Substitutions in a minibinder against a cytochrome c

The target is cytochrome c from Bacteriovoracaceae.

Target sequence: MKCVFLLAFMVLNLTFSQSFAQDSVKGKTLFASCISCHGDLGMGSASLKAPKLAGQHDWYIIKQLTEIKSGVRKISDSSPYKGLSDQDIKDLAAYIVTL

Starting binder sequence: MKELLLKFIKDKTKDKIKKIEKEGDILYVTDKDGNEYEADLVLKDDGELFVALNWFDKNGAHAEYYKYDKKTKKFKLAN

Computed backbone of the complex, before any changes:
Amino acid sequence: MKCVFLLAFMVLNLTFSQSFAQDSVKGKTLFASCISCHGDLGMGSASLKAPKLAGQHDWYIIKQLTEIKSGVRKISDSSPYKGLSDQDIKDLAAYIVTL
Amino acid sequence: MKELLLKFIKDKTKDKIKKIEKEGDILYVTDKDGNEYEADLVLKDDGELFVALNWFDKNGAHAEYYKYDKKTKKFKLAN
């Protein structure tokens, strides 16, 4: 009886934490659609006008992706960003800051 | 706030500005050497003021962060 409650509490906390926390593993999967412009190491491309992502701060990545998704920041091709959730943006930022 | 960003970009480009355009809060600058800059002046929630600078030269893409120093009234590289 008491052990079952402890196990249920531990499982609930892990589930809640995973849903709320940034996930760099999921962020890496999402980054696959960014590689053609920014490179697999996030070094950017002057010819494609794709900024360097390596060395960026997570708060700035989140700001920029959020503003591009909402249309506050206009870019020439916003189609890769339109399907991103707010959680996807946080997960991407968590991965990008490792580059 | 936009005066600070203009002073920053004039200093960064050594007054070699060829073209300057503003879209929202971001300045898009081209200098006479062909370097291209995106300068975004950001006030963070903690009250600290930054320029997020993304720029391109012949060597590739670059990303730099500058923090406003109230004592000198200048942005200093902070990463």
């Amino acid at each position: 009886m008491k052990c079952v409650f402890l196990l249920a509490f531990m499982v609930l906390n892990l589930t809640f934490s995973q849903s709320f926390a940034q996930d760099s593993v999921k962020g890496k999967t999402l980054f696959a659609s960014c590689i053609s412009c920014h490179g697999d190491l996030g070094m950017g491309s002057a010819s494609l006008k794709a900024p360097k992502l390596a060395g960026q701060h997570d708060w700035y990545i989140i700001k920029q992706l959020t503003e591009i998704k909402s249309g506050v920041r206009k870019i020439s091709d916003s189609s890769p960003y339109k399907g991103l959730s707010d959680q996807d943006i946080k997960d991407l930022a968590a991965y990008i800051v490792t580059l | 706030m936009k005066e600070l960003l203009l002073k920053f970009i004039k200093d960064k480009t050594k007054d070699k500005i060829k073209k300057i355009e503003k879209e929202g809060d971001i300045l898009y600058v081209t200098d006479k050497d062909g370097n291209e800059y995106e300068a975004d002046l950001v006030l963070k929630d903690d009250g600290e003021l930054f320029v997020a600078l993304n720029w391109f030269d012949k060597n590739g893409a670059h990303a730099e962060y500058y923090k406003y120093d109230k004592k000198t009234k200048k942005f200093k590289l902070a990463n």

All structures and changes in binding described here are computed predictions, not measurements.

Step 1 combines E38I and A61L, and predicted binding is far weaker. In the starting binder, Glu38 forms a salt bridge with target Arg73, and Ala61 sits against target Gly44 and Lys52. The variant has no reliable pose, so the damage cannot be traced to either substitution. The starting design remains the current lead.

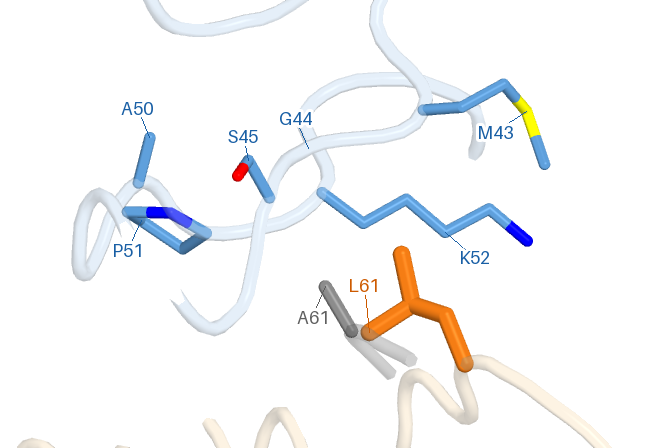
A61L near target Gly44, Pro51 and Lys52, with the old side chain gray, the new one orange and target residues blue. Each close-up shows one of several predicted models, with close polar atoms joined by dashes; a bond that most other predictions lack is treated as absent in the text.

Step 2 makes A61L alone, which is also predicted to bind far worse, again without a dependable pose. Leucine is therefore enough to cause the loss. The likely reason is that this strand position lies too close to the target's loop to hold a bulky side chain.

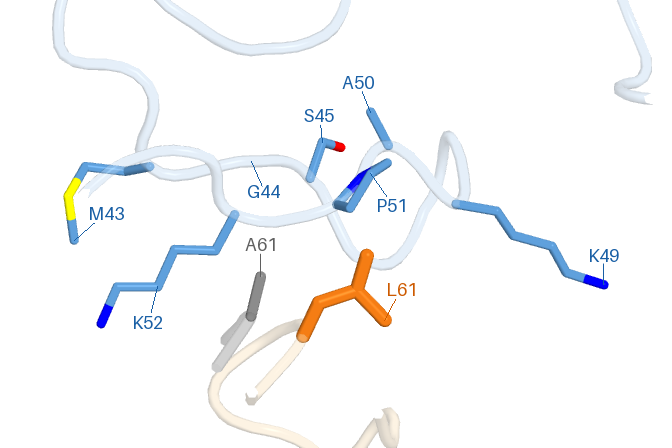
A61L beside target Gly44, Ser45 and Lys52.

In step 3, E38Q with F56H, computed binding goes down. Neutral Gln38 gives up the salt bridge to target Arg73. Phe56 lies across target Ser45, Ala46, Lys49, Ala50 and Pro51, whereas the smaller, more polar histidine rests on Ala46 and hydrogen-bonds to the Ala50 backbone. Either change could be responsible.

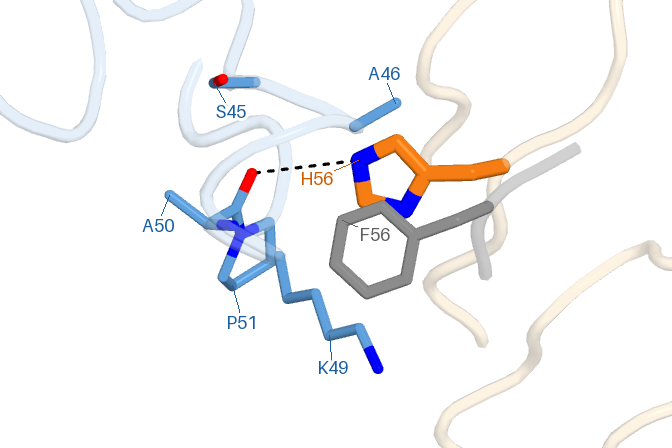
F56H with target Ala46, Lys49, Ala50 and Pro51.

Step 4 brings I26M and F50W, and predicted binding is stronger. Trp50 keeps phenylalanine's contact with target Trp59 and also reaches His57. Met26 only grazes target Arg73, against which isoleucine packed, and binder Tyr28 loses its hydrogen bond to that arginine. The larger ring plausibly supplies the gain, though it is not tested alone. Both substitutions enter the current lead.

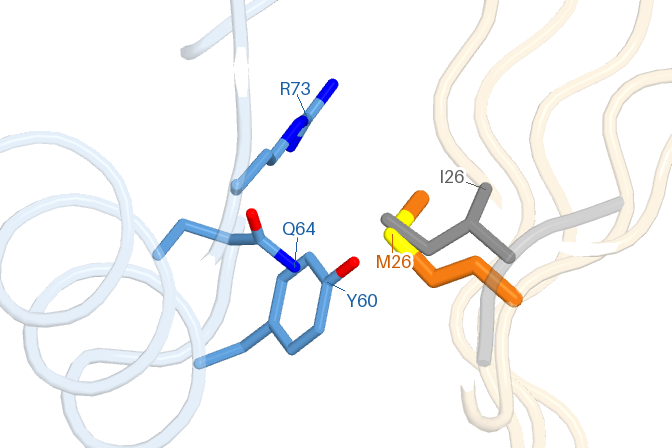
I26M near target Tyr60, Gln64 and Arg73.

Step 5, E36G with A63Y, is strongly disfavored by the calculation and yields no trustworthy pose. Glycine removes Glu36's salt bridge to target Lys49 and may loosen the binder's strand. Tyrosine adds bulk where Ala63 just brushes target Lys52, Ala54 and Gln56, so crowding is another possibility.

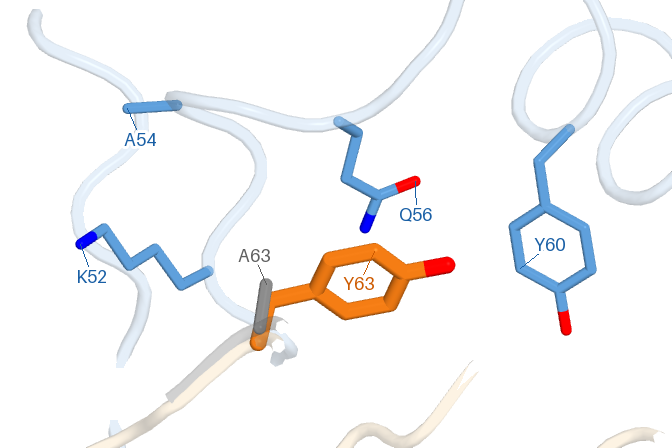
A63Y among target Lys52, Ala54, Gln56 and Tyr60.

With Y65V in step 6, predicted binding is about the same. Tyr65 packs against target Gln56, His57, Trp59 and Tyr60, and hydrogen-bonds to Gln56 and the His57 backbone. Valine keeps only the His57 packing, and binder Asn54 loses its hydrogen bond to Gln56. The contacts do not explain why this costs so little. The current lead keeps tyrosine.

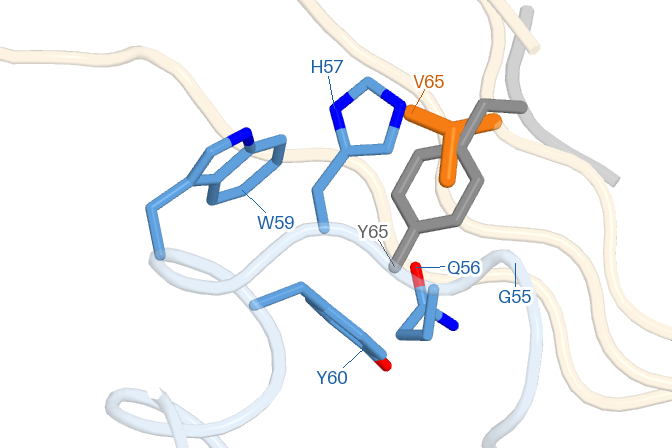
Y65V with target Gln56, His57, Trp59 and Tyr60.

Step 7, N79K, leaves computed binding essentially unchanged and is not carried forward. The binder's terminal residue hydrogen-bonds to target His57 through its backbone, which lysine can do just as asparagine does.

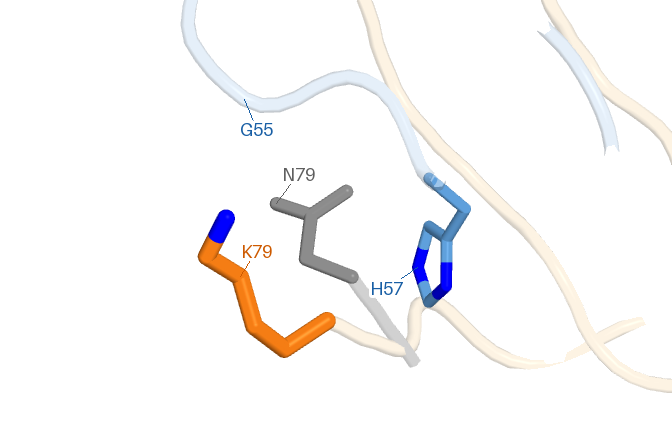
N79K next to target Gly55 and His57.

The step 8 variant, Y28F with F56Q, is predicted to bind worse. Phe28 settles on target Lys49 and Pro51, where tyrosine only skimmed Arg73. Gln56 of the binder abandons phenylalanine's patch for target Met43 and Lys52. Losing the aromatic cover over that loop is a plausible cause, but the two effects are not separated.

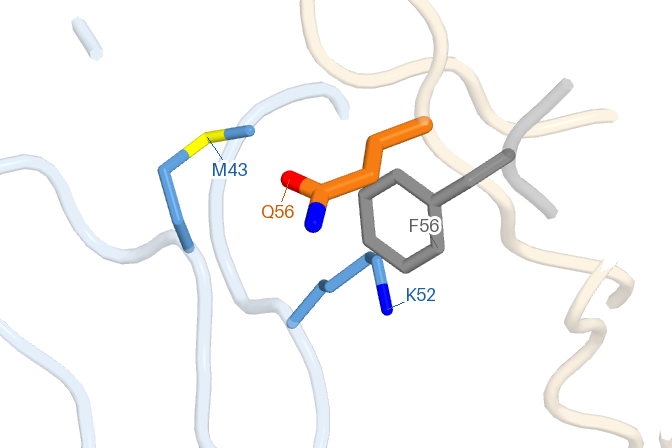
F56Q with target Met43 and Lys52, the old binder laid onto the new pose.

Step 9 makes N54Q, and predicted binding is weaker. Glutamine still touches target Pro51 but lacks asparagine's hydrogen bond to target Gln56. Nearby, binder Tyr65 loses its bond to the target's His57 backbone and its packing on Trp59. The extra methylene probably misplaces the amide and disturbs the surrounding fit.

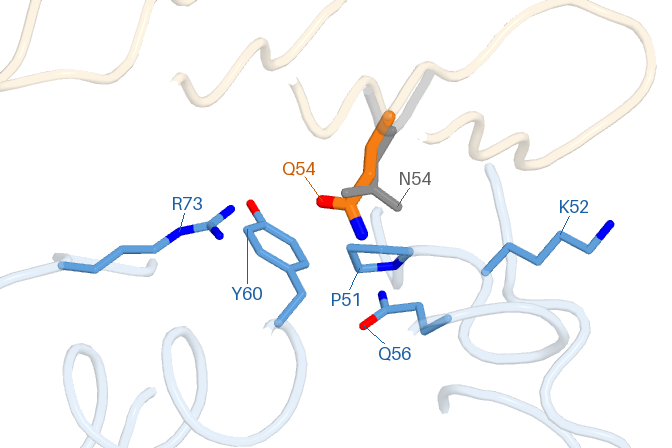
N54Q near target Pro51, Gln56 and Tyr60.

In step 10, E36D and E38D make little difference to computed binding. The shorter aspartates keep their charge but hardly reach target Lys49 and Arg73, and binder Asn54 comes off target Pro51. The glutamates' salt bridges thus appear dispensable, at least while the charge remains. The current lead is unchanged.

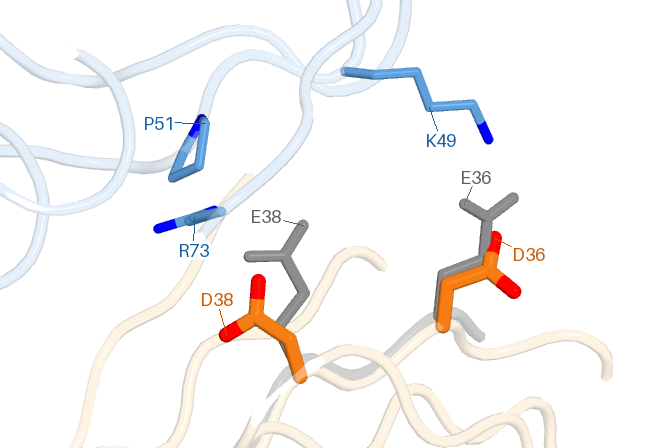
E38D and E36D with target Lys49, Pro51 and Arg73.

Step 11 pairs E23W with K44Y, and computed binding goes down sharply. The pose shifts: Glu23 lay at the fringe near target Val72 and Lys74, but Trp23 lands on Ala46, Lys49 and Pro51. Tyr44 adds target Lys63 to lysine's contact with Trp59. Despite fresh packing, binder Glu36 and Glu38 lose their salt bridges and Asp40 its packing on target Tyr60, suggesting a poorer overall fit.

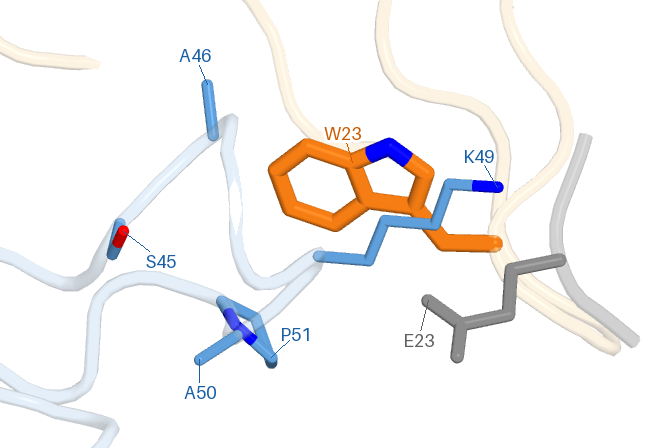
E23W with target Ala46, Lys49 and Pro51, the old binder laid onto the new pose.

Step 12, G24T with G60F, is favored by the calculation. Both lie in binder loops. Thr24 gains a faint contact with target Val72, and Phe60 merely grazes target Ala46, as glycine did. These contacts hardly explain the gain, although replacing glycines may stiffen the loops. Both substitutions join the current lead.

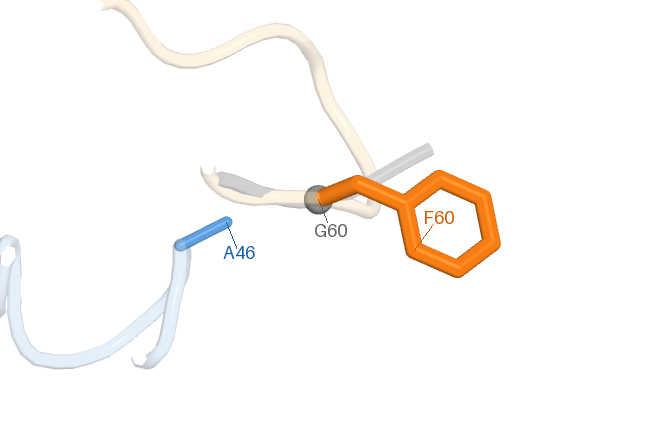
G60F near target Ala46.

For F56M and D57L in step 13, predicted binding is much weaker. Met56 holds only target Lys49 and Pro51 from phenylalanine's broad patch, and binder Ala61 loses touch with target Gly44. Leu57, like aspartate, scarcely meets target Ala46. A flexible chain may be a poor stand-in for a flat ring, though D57L could contribute.

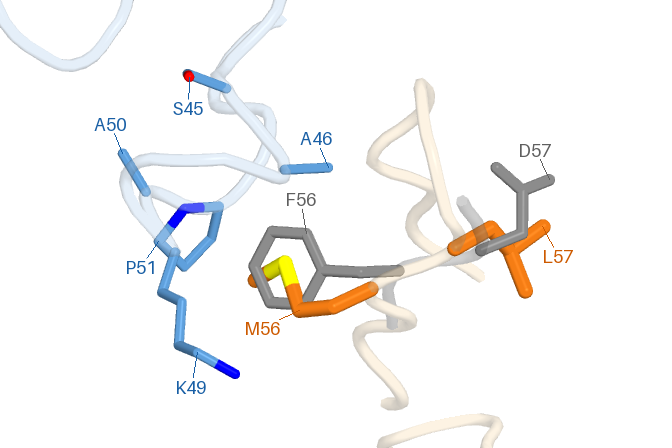
F56M and D57L beside target Ala46, Lys49 and Pro51.

Step 14 introduces K44L and Y65L, a pair predicted to bind worse. Leu44 packs on target Trp59 as lysine did. Leu65 retains only target His57, while binder Trp50 loses its own His57 contact and Ala63 gains one with target Gln56. Since valine was tolerated at position 65, losing tyrosine's contacts seems an incomplete explanation; leucine's shape or K44L may matter.

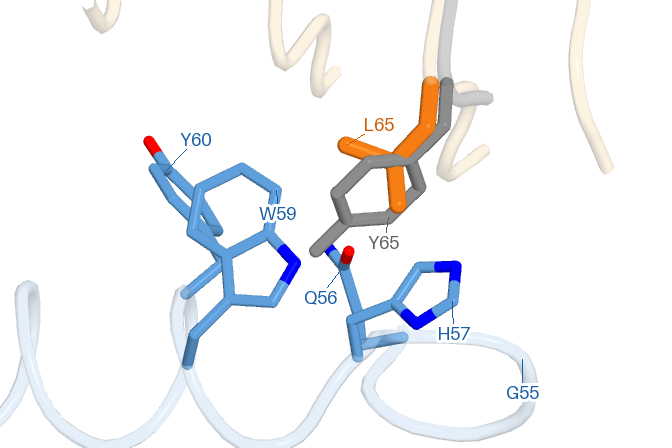
Y65L with target Gln56, His57, Trp59 and Tyr60.

With A52P in step 15, computed binding goes up. Alanine touches target Tyr60, and proline reaches both Tyr60 and Trp59. Proline often disrupts strands, but here its compact, nonpolar ring appears to nestle against the aromatic side chains of the target's helix. Pro52 becomes part of the current lead.

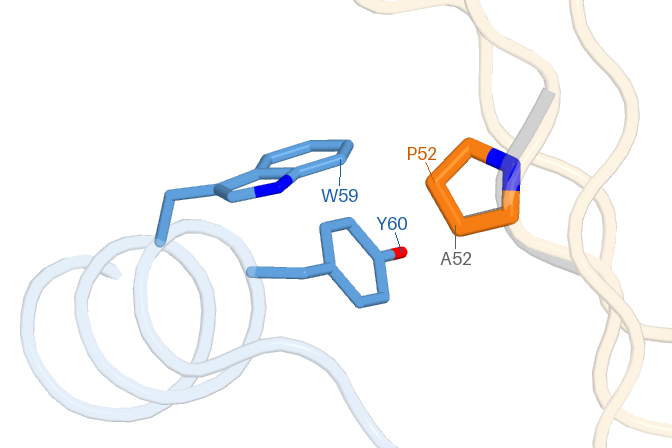
A52P against target Trp59 and Tyr60.

Step 16, E23R with F60L, leaves predicted binding level and is set aside. Arg23 has no lasting target contact, where glutamate brushed Lys74, and Leu60 skims target Ala46 much as phenylalanine does. Neither position seems to need a particular contact.

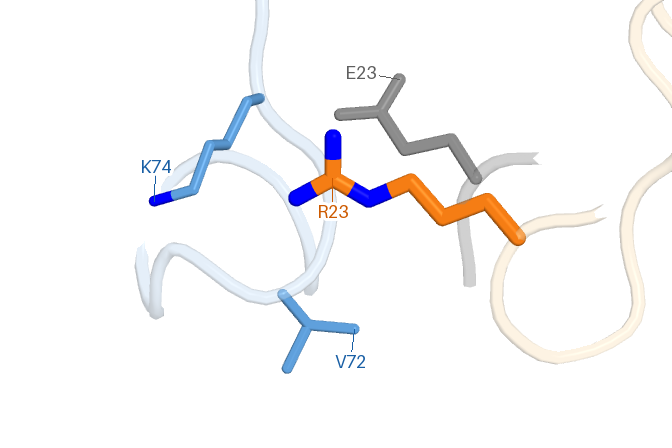
E23R near target Val72 and Lys74.

In step 17, N59D is neither favored nor disfavored by the calculation. This binder loop residue only grazes target Ala46 in either form, so the added charge has no evident partner. The current lead keeps asparagine.

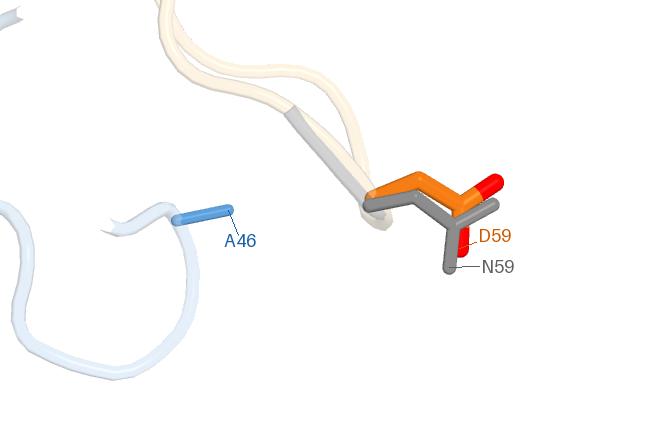
N59D near target Ala46.

Step 18 combines K58H and A61Y, and the variant is predicted to bind far worse. His58 loses lysine's faint contact with target Ala46. Tyr61 trades target Gly44 for Ser45, Ala50 and Pro51 while keeping Lys52, but binder Glu36 and Asn54 come away from target Lys49 and Pro51, respectively. As with leucine, bulk at position 61 probably upsets the fit, although K58H is not tested separately.

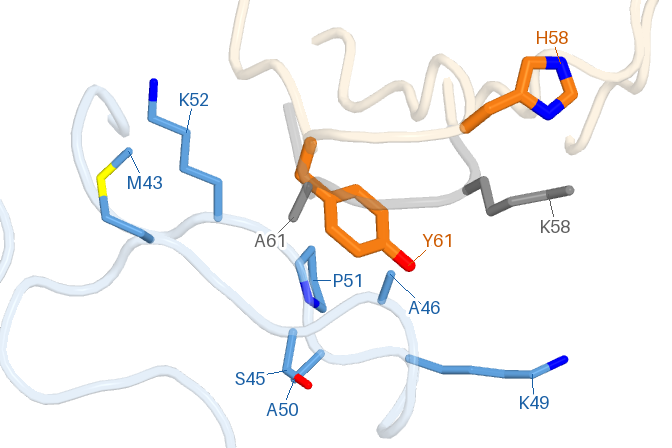
A61Y and K58H with target Ser45, Ala46, Pro51 and Lys52.

The best design overall is the one from step 15, carrying G24T, I26M, F50W, A52P and G60F. Its predicted binding is far stronger than that of the starting design, and its interface is modelled with confidence.

Final binder sequence: MKELLLKFIKDKTKDKIKKIEKETDMLYVTDKDGNEYEADLVLKDDGELWVPLNWFDKNFAHAEYYKYDKKTKKFKLAN

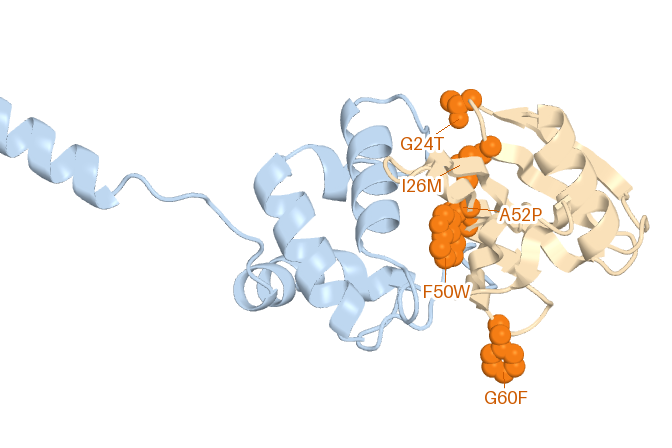
The final complex, with the target pale blue, the binder pale orange and side chains that differ from the start as orange spheres.

The predictions favor a binder whose strands cover the target's Trp59 and Tyr60 with close nonpolar packing, supplied by Val42, Pro52 and Trp50, which also reaches target His57. Binder Asp40 adds a hydrogen bond to Tyr60 and a salt bridge to target Lys63. Over the target loop from Gly44 to Lys52, they favor a flat aromatic ring at binder position 56, a short amide at 54 and a small side chain at 61, and possibly at 63.

Acidic residues at binder positions 36 and 38 suit target Lys49 and Arg73, with either length tolerated. Tyr65 makes extensive contacts, yet valine does about as well in the calculation. The binder's loops at 24 and 60 fare better with the glycines replaced together, while positions 59 and 79 tolerate the changes tried. The things to avoid are bulk at 61, lengthening Asn54, and probably replacing Phe56 or adding large aromatics at 23 and 44 together, which shifts the modelled pose.